The starting design is a 63-residue minibinder that lays its second and third helices, and the loop between them, against a DUF1273 domain-containing protein from Eubacteriales.

Target sequence: MKKLFYNTNIESLNYKGGNRKLDHTYYNACCFLGHRKIEASQELKDRLYKAIEMLITDKKVTSFLFGSKSQFDTLCHAIVTKLKEKYTYLERIYVRAEFPYIDEHYKEYLSKSYEDTYYPDKILKAGRAVYIERNYEKINKSNFCIIYYNKKYMPPKRKQSKNQVAFYQPNSGTKLAYDYAIKKGLEMINVFI

Starting binder sequence: MKLSEMKEIIEKKIKSAKNEEERKVRDFLLFEVEDLEESSDPNSPESIYVYKMIERRLKKMEK

Predicted complex (target, then binder):
């Protein structure tokens, strides 16, 4: 059940004429942003568990937004799923990328792993922009962000190995999402280390 | 099949596209292979789903 008292008359008035939900609005939500590949030490798992549980108990977060091809997203989903055993009211929400064609196996996975899933209504299709816009959607619908991001990483100027820099081009999506989340005023919790 | 091999197949099929609709579909597949290649976790459920979708689309093009 959603945390906010659900007034069907008000919610119905906001719904204008589609066969689709027009407004995925969450009272108190957290998204996750992070590197696609991570080293998931026990220390990181413990920090994540504590941070997520603090958001649940102290900040009254009820909704967690997912959607990424990243190890970080997968790890956070596993932890929220574990915490849902204790806090059964939690909602795990999967925000799909702009390309919504999914097979029955993936549909079944989503329905068992998440309480809700949707495809954002307005996405400008432009290659990588699809995944950037998915991150913006998650940020726009959240109050908190747990992030795995080394904001102090700066490649050495000009003499750096361009192969290492290119290979570690790592997280252009994560940096864009971080900057956007700051601009939107989300409360940020960085679990990098 | 390796992502690099899949990419090569798609690039050839882009060159042989018969109309704009085919070309758009094949350009989309190339973008998705490149996204998988660049930084995706190959064990992520979304990555696995996207890989299988591309594979299925390429098999349909064999007909």
């Amino acid at each position: 059940m959603k945390k906010l008292f659900y007034n069907t008359n008000i919610e119905s008035l906001n719904y204008k004429g589609g066969n689709r939900k027009l407004d995925h609005t969450y009272y108190n939500a957290c998204c996750f942003l992070g590197h696609r590949k991570i080293e998931a030490s026990q220390e990181l798992k413990d920090r994540l568990y504590k941070a997520i549980e603090m958001l649940i108990t102290d900040k009254k977060v009820t909704s967690f937004l997912f959607g990424s091809k990243s190890q970080f997203d997968t790890l956070c989903h596993a932890i929220v799923t574990k915490l849902k055993e204790k806090y059964t009211y939690l909602e795990r929400i999967y925000v799909r990328a702009e390309f919504p064609y999914i097979d029955e196996h993936y549909k079944e996975y989503l329905s068992k792993s998440y309480e809700d899933t949707y495809y954002p209504d307005k996405i400008l299709k432009a290659g990588r922009a699809v995944y950037i816009e998915r991150n913006y959607e998650k940020i726009n619908k959240s109050n908190f962000c747990i992030i795995y991001y080394n904001k102090k990483y700066m490649p050495p100027k000009r003499k750096q190995s361009k192969n290492q820099v290119a290979f570690y081009q790592p997280n252009s999506g994560t940096k864009l999402a971080y900057d956007y989340a700051i601009k939107k005023g989300l409360e940020m919790i960085n679990v990098f280390i | 099949m390796k992502l690099s091999e899949m990419k090569e197949i798609i690039e050839k099929k882009i060159k042989s596209a018969k109309n704009e609709e085919e070309r758009k579909v094949r350009d989309f597949l190339l973008f998705e292979v490149e996204d998988l290649e660049e930084s995706s976790d190959p064990n992520s459920p979304e990555s696995i789903y996207v890989y299988k979708m591309i594979e299925r689309r390429l098999k349909k093009m064999e007909k």

Nothing here is measured in a lab: both the structures and the effect of each replacement are computed predictions.

On the binder's second helix, Phe28 rests on target Phe99, and Phe31 lies against target Gly127, Arg128 and Tyr131. The acidic Glu32, Asp35 and Glu38 pair with the target's basic Lys69, Arg36 and Arg128. On the third helix, Pro45, Glu46 and Tyr49 meet a tyrosine-rich part of the target, while Arg56 forms a salt bridge with target Asp103. Each variant is built on the best design so far, the template, and compared with it.

The predicted effect of F28H on binding is positive. Histidine keeps a flat ring against target Phe99, as phenylalanine did, but is smaller and more polar. The binder shifts, and its Glu46 gains contacts with target Tyr94 and Tyr109, while its Glu32 and Asp35 each give up a salt bridge. Since position 28 keeps the same partner, the benefit may come from the new seating. This variant becomes the template.

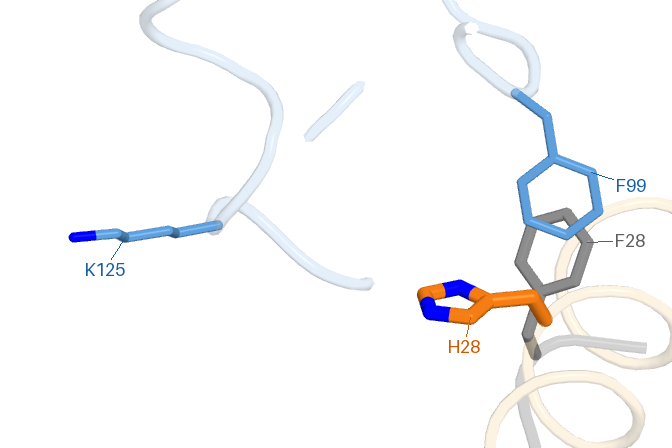
F28H beside target Phe99 and Lys125, with the old side chain in gray, the new one in orange and target residues in blue. Here and below, any dashes link polar atoms that lie close in one sampled model; the discussion ignores those that don't recur across predictions.

For the L29I+E46H variant, the predicted strength of binding grows greatly. On the second helix, Ile29 only grazes target Phe99, where leucine sat against it. On the third, His46 keeps the glutamate's contacts with target Lys69, Tyr94 and Tyr114, but trades Tyr109 for Tyr106, hydrogen bonding to both Tyr106 and Tyr114. Binder Glu32 also recovers its salt bridge to target Lys69. A ring that can both pack and hydrogen bond plausibly suits this tyrosine cluster, although neither replacement can be credited alone. Both are carried forward.

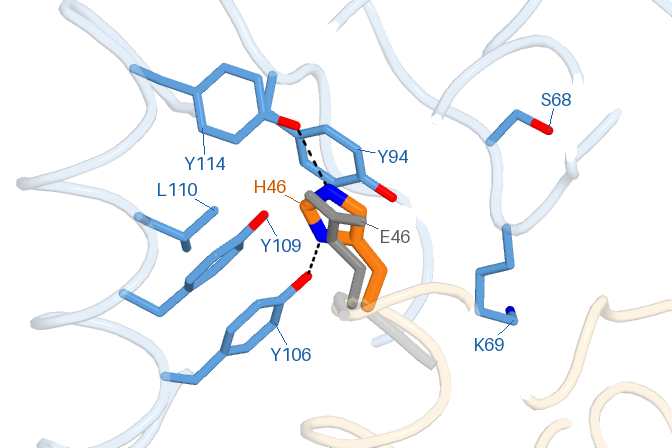
E46H among target Ser68, Lys69, Tyr94, Tyr106, Tyr109, Leu110 and Tyr114.

Upon S40W, the complex with the target is predicted to form less readily. Ser40, in the binder's loop, tucks against target Lys69, whereas tryptophan finds no lasting partner. Next door, binder Asp41 loses its backbone hydrogen bond with target Lys69 and its contact with Gln71. The bulky ring probably keeps the loop from lying close, and the template retains serine.

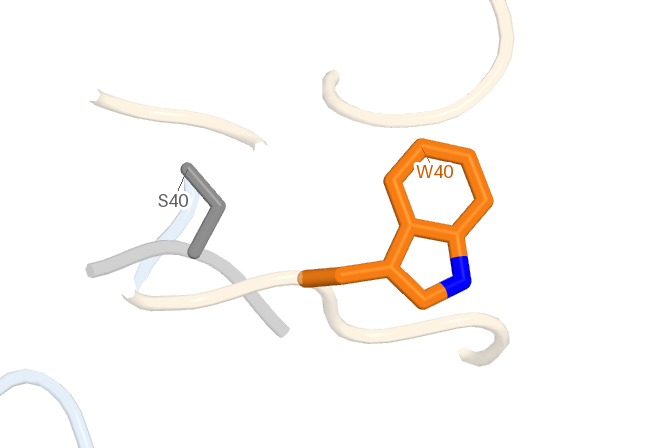
S40W, with the old binder laid onto the new pose and no target residue near enough to draw.

If you make R56M in this binder, predicted binding to the target goes down. Methionine is long but uncharged, so it cannot reproduce the salt bridge from the third helix to target Asp103, and it makes no consistent contact instead. The binder moves, and its Leu36 and Ser40 come away from target Lys69. The charge pair seems to help set the binder's position. Arg56 stays.

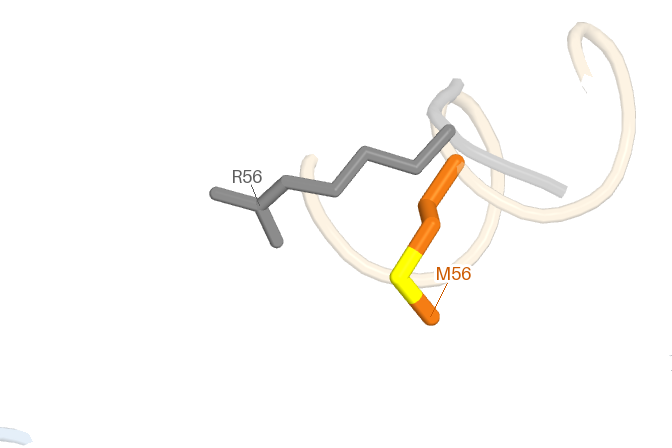
R56M, with the old binder overlaid on the new pose and no target residue within drawing distance.

The modelled interaction made by the S47N variant loses much of its strength against the template. Ser47, early in the third helix, only brushes target Lys69, and asparagine holds no stable contact there. Yet the binder shifts, parting its Asp35 from target Tyr131 and its Leu36 from target Lys69. A residue can touch very little and still matter, perhaps here because space is tight. The template is unchanged.

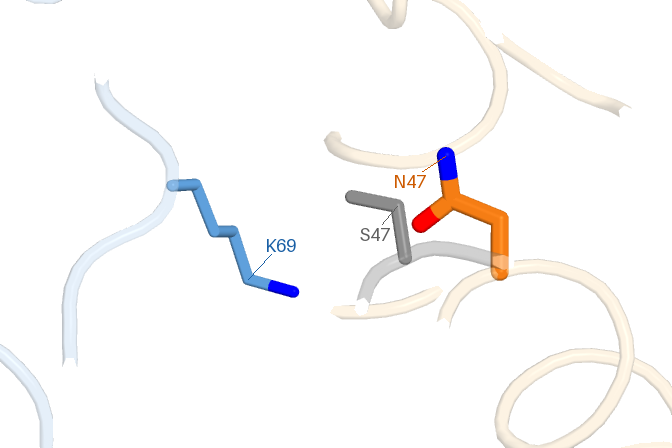
S47N next to target Lys69.

V50H has a positive effect on predicted binding. Valine on the third helix touches target Glu98, and histidine keeps that contact while also reaching Tyr106. Contacts around target Phe99 rearrange: binder Val25 and Arg57 now lie against it, while Glu32 and Met53 stop doing so. The longer, polar ring may help by spanning an acidic side chain and an aromatic one. V50H joins the template.

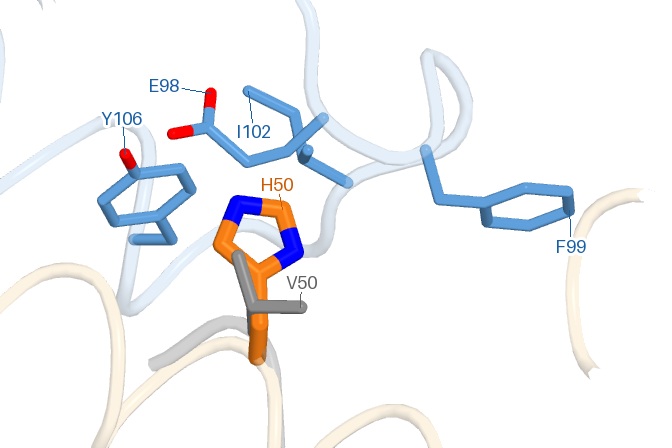
V50H with target Glu98, Phe99, Ile102 and Tyr106.

For the M53D variant, the computed strength of binding shrinks sharply. Met53 stretches from the third helix across target Ile102, Asp103 and Tyr106, while the short aspartate merely skims Phe99. The binder shifts, and its Val25, His28 and Ile29 all leave target Phe99. The likely cost is twofold: a nonpolar surface is removed, and a negative charge arrives near the target's own Asp103. Methionine is kept.

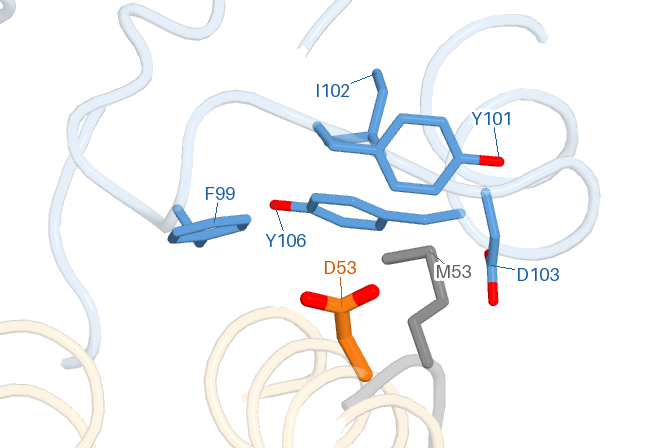
M53D with target Phe99, Tyr101, Ile102, Asp103 and Tyr106.

Upon S47N+Y49H, the complex is expected to form less readily. Both third-helix replacements gain a hydrogen bond, Asn47 to target Lys69 and His49 to the backbone of target Tyr101. But where Tyr49 covered target His105, Tyr106 and Tyr109, histidine lies against Ile102 and Tyr106, and the repositioned binder loses second-helix contacts with target Phe99. New hydrogen bonds apparently do not repay the lost packing, though this pair cannot show which replacement is responsible. Neither is adopted.

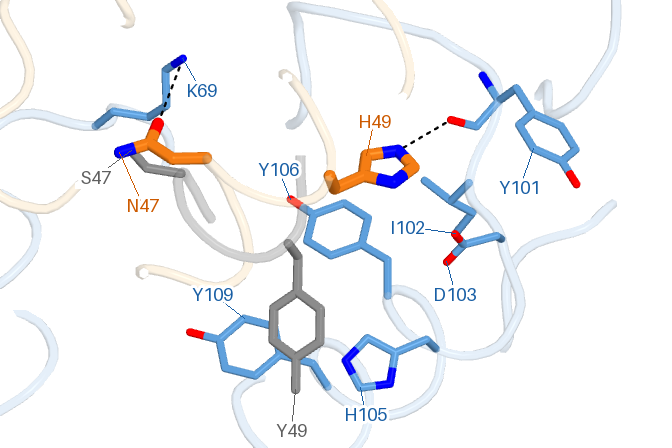
S47N+Y49H with target Lys69, Tyr101, Ile102, Asp103, His105, Tyr106 and Tyr109.

If you make D35E+S40G, predicted binding goes down steeply. Glu35 on the second helix still touches target Tyr131 but lacks the aspartate's salt bridge to Lys69, and Gly40 in the loop hardly reaches that lysine. Binder Glu32 loses its bridge to it as well. The looser hold on target Lys69 is a likely cause, whether it stems from the longer acid, the more flexible loop or both. The template stays as it is.

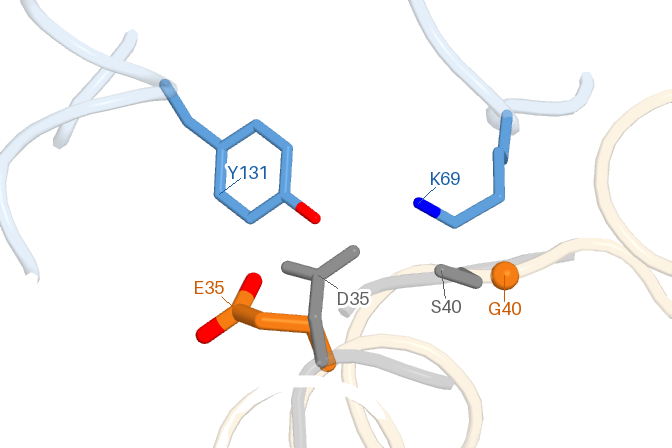
D35E+S40G with target Lys69 and Tyr131.

The predicted interaction made by the P45E variant is far weaker than the template's. Proline at the start of the third helix leans on target Tyr109. Glutamate keeps that contact and adds a hydrogen bond to target His105, but the binder moves and its Val25, His28 and Ile29 lose target Phe99. Proline's rigid backbone may set the turn from loop into helix, which could be worth more than an added polar contact. Pro45 remains.

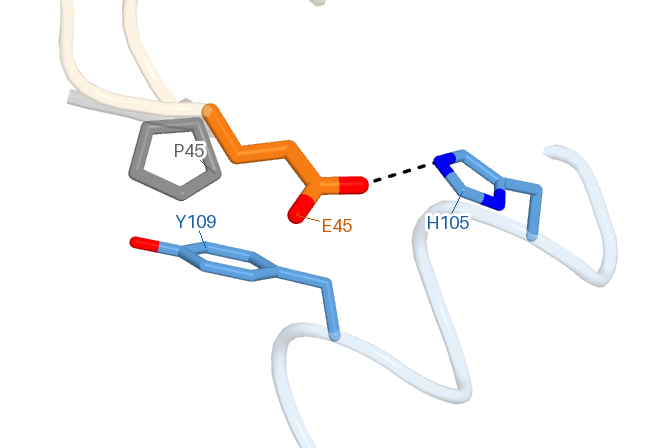
P45E near target His105 and Tyr109, with the old binder laid onto the new pose.

The computed effect of Y49H alone on binding is negative. As in the paired variant, histidine bonds to the backbone of target Tyr101 and touches Ile102 and Tyr106, giving up His105 and Tyr109. Again the binder shifts and loses second-helix contacts with target Phe99. This replacement is therefore enough to produce those changes without Asn47, and it is set aside.

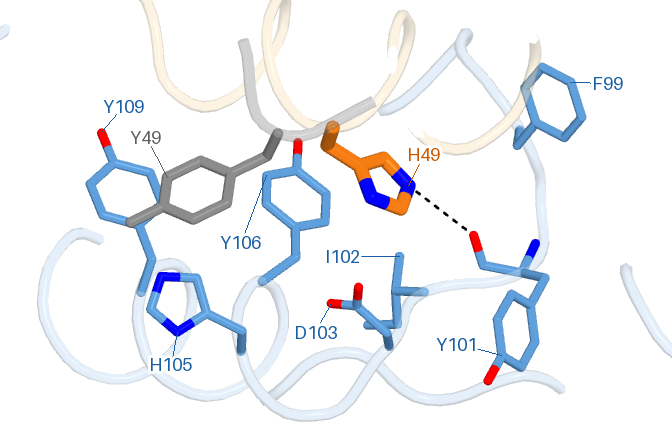
Y49H with target Phe99, Tyr101, Ile102, Asp103, His105, Tyr106 and Tyr109.

For S47N, now made alone on the template carrying His50, the predicted strength of binding shrinks greatly. This time asparagine does lie against target Lys69, but binder Val25, His28 and Ile29 lose target Phe99. Variants with Asn47 fall behind whether it misses the lysine, touches it or hydrogen bonds to it, so its own contacts do not explain the result. The loss is also larger than for S47N+Y49H, a sign that effects do not simply add. Ser47 is retained.

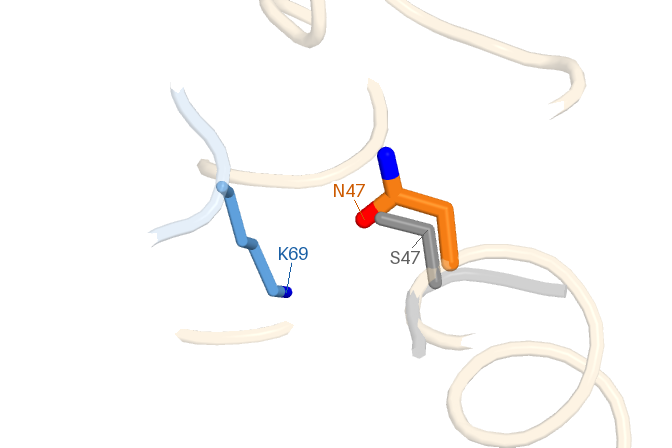
S47N in the His50 template, beside target Lys69.

Upon S44Y, the modelled complex forms far less readily. This loop position touches target Lys69 as either serine or tyrosine. The differences lie farther off, where binder His28 moves from target Phe99 to Val130, and binder Val25 and Ile29 also lose Phe99. A serine just before a helix often caps it by hydrogen bonding to the backbone, so the replacement may disturb the binder's own shape. It is not carried forward.

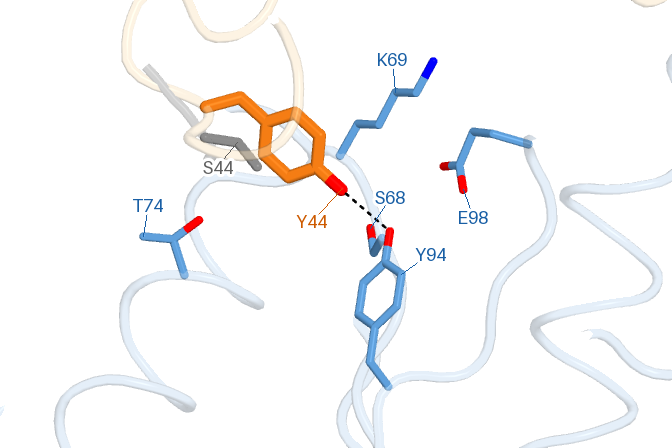
S44Y with target Ser68, Lys69, Thr74, Tyr94 and Glu98.

If you make Y49K, expected binding to the target goes down a long way. Lysine still reaches target Tyr106 and Tyr109 but misses His105, and neighbouring binder His50 loses its contact with target Tyr106. Taken with Y49H, this suggests that the aromatic patch is better served by tyrosine's broad ring than by a smaller ring or a flexible, charged chain. Tyr49 stays.

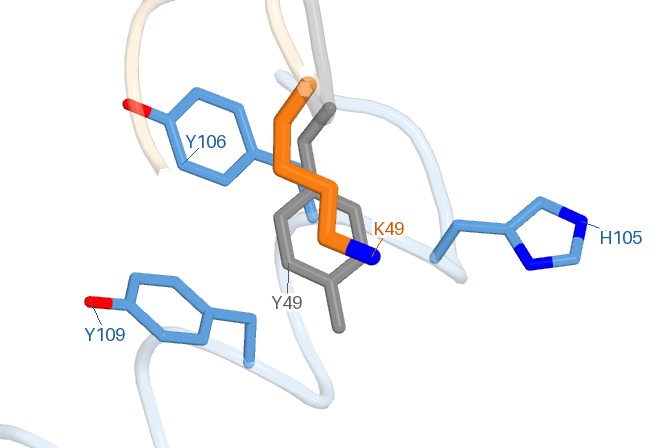
Y49K with target His105, Tyr106 and Tyr109.

The interaction made by the S47N+R57H variant loses a great deal of predicted strength against the template. Locally, little changes on the third helix: Asn47 grazes target Lys69 as serine did, and His57 rests on target Phe99 as arginine did. The binder nevertheless shifts, taking its Val25 and His28 off that phenylalanine. Because S47N alone already causes a large loss, this says little about His57. Neither replacement is kept.

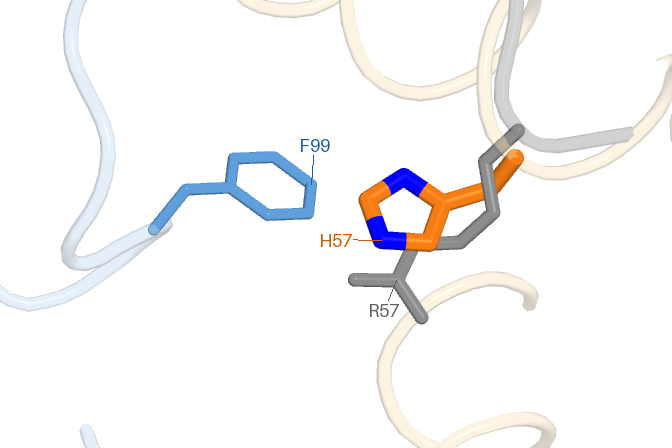
R57H beside target Phe99, with the old binder overlaid on the new pose.

The predicted effect of S44A on binding is strongly negative. Alanine preserves the loop's contact with target Lys69, but binder Leu36 loses that lysine, and binder Ile29 and Arg57 lose target Phe99. Since a small residue and a large one both fare badly here, bulk alone is an unlikely explanation. Both remove the serine hydroxyl from beside the backbone, which fits a capping role without proving it. Serine stays.

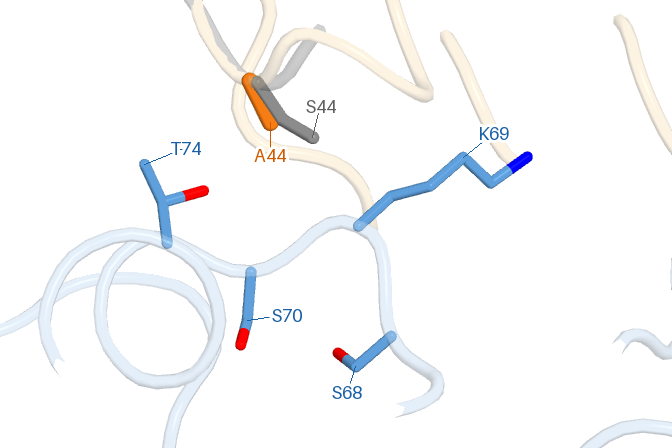
S44A with target Ser68, Lys69, Ser70 and Thr74.

The best design overall is F28H+L29I+E46H+V50H, which has a confidently modelled interface and is predicted to bind far better than the starting design.

Final binder sequence: MKLSEMKEIIEKKIKSAKNEEERKVRDHILFEVEDLEESSDPNSPHSIYHYKMIERRLKKMEK

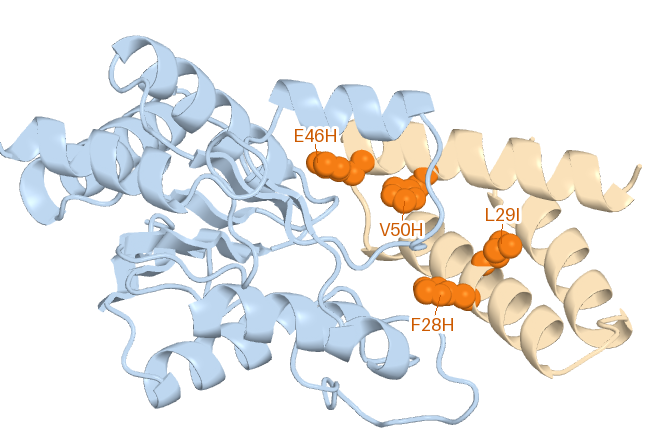
The whole final complex, with the target in pale blue, the binder in pale orange and the side chains that differ from the start as orange spheres.

The predictions favor a binder that holds three parts of this target at once. Around target Lys69, they favor the acids Glu32 and Asp35, nonpolar Leu36, and a close-fitting loop with serine at 40 and a backbone hydrogen bond from Asp41. Beside these, binder Phe31 covers target Arg128, Val130 and Tyr131. Against the target's Tyr94, Tyr106, Tyr109 and Tyr114, they favor rings: histidine at binder position 46 (tested only together with Ile29), histidine at 50 and tyrosine at 49. These are backed by nonpolar Met53 and by positively charged Arg56, which pairs with target Asp103. Around target Phe99, they favor a cluster of binder Val25, His28, Ile29 and Arg57, contacts that many of the weaker variants lose.

The predictions also favor leaving the binder's Ser44, Pro45 and Ser47 alone, probably because they shape the start of the third helix. They argue against bulk at 40, a short acid at 53, a smaller ring or lysine at 49 and losing the charge at 56, and against any new hydrogen bond that comes at the price of the packing around target Phe99.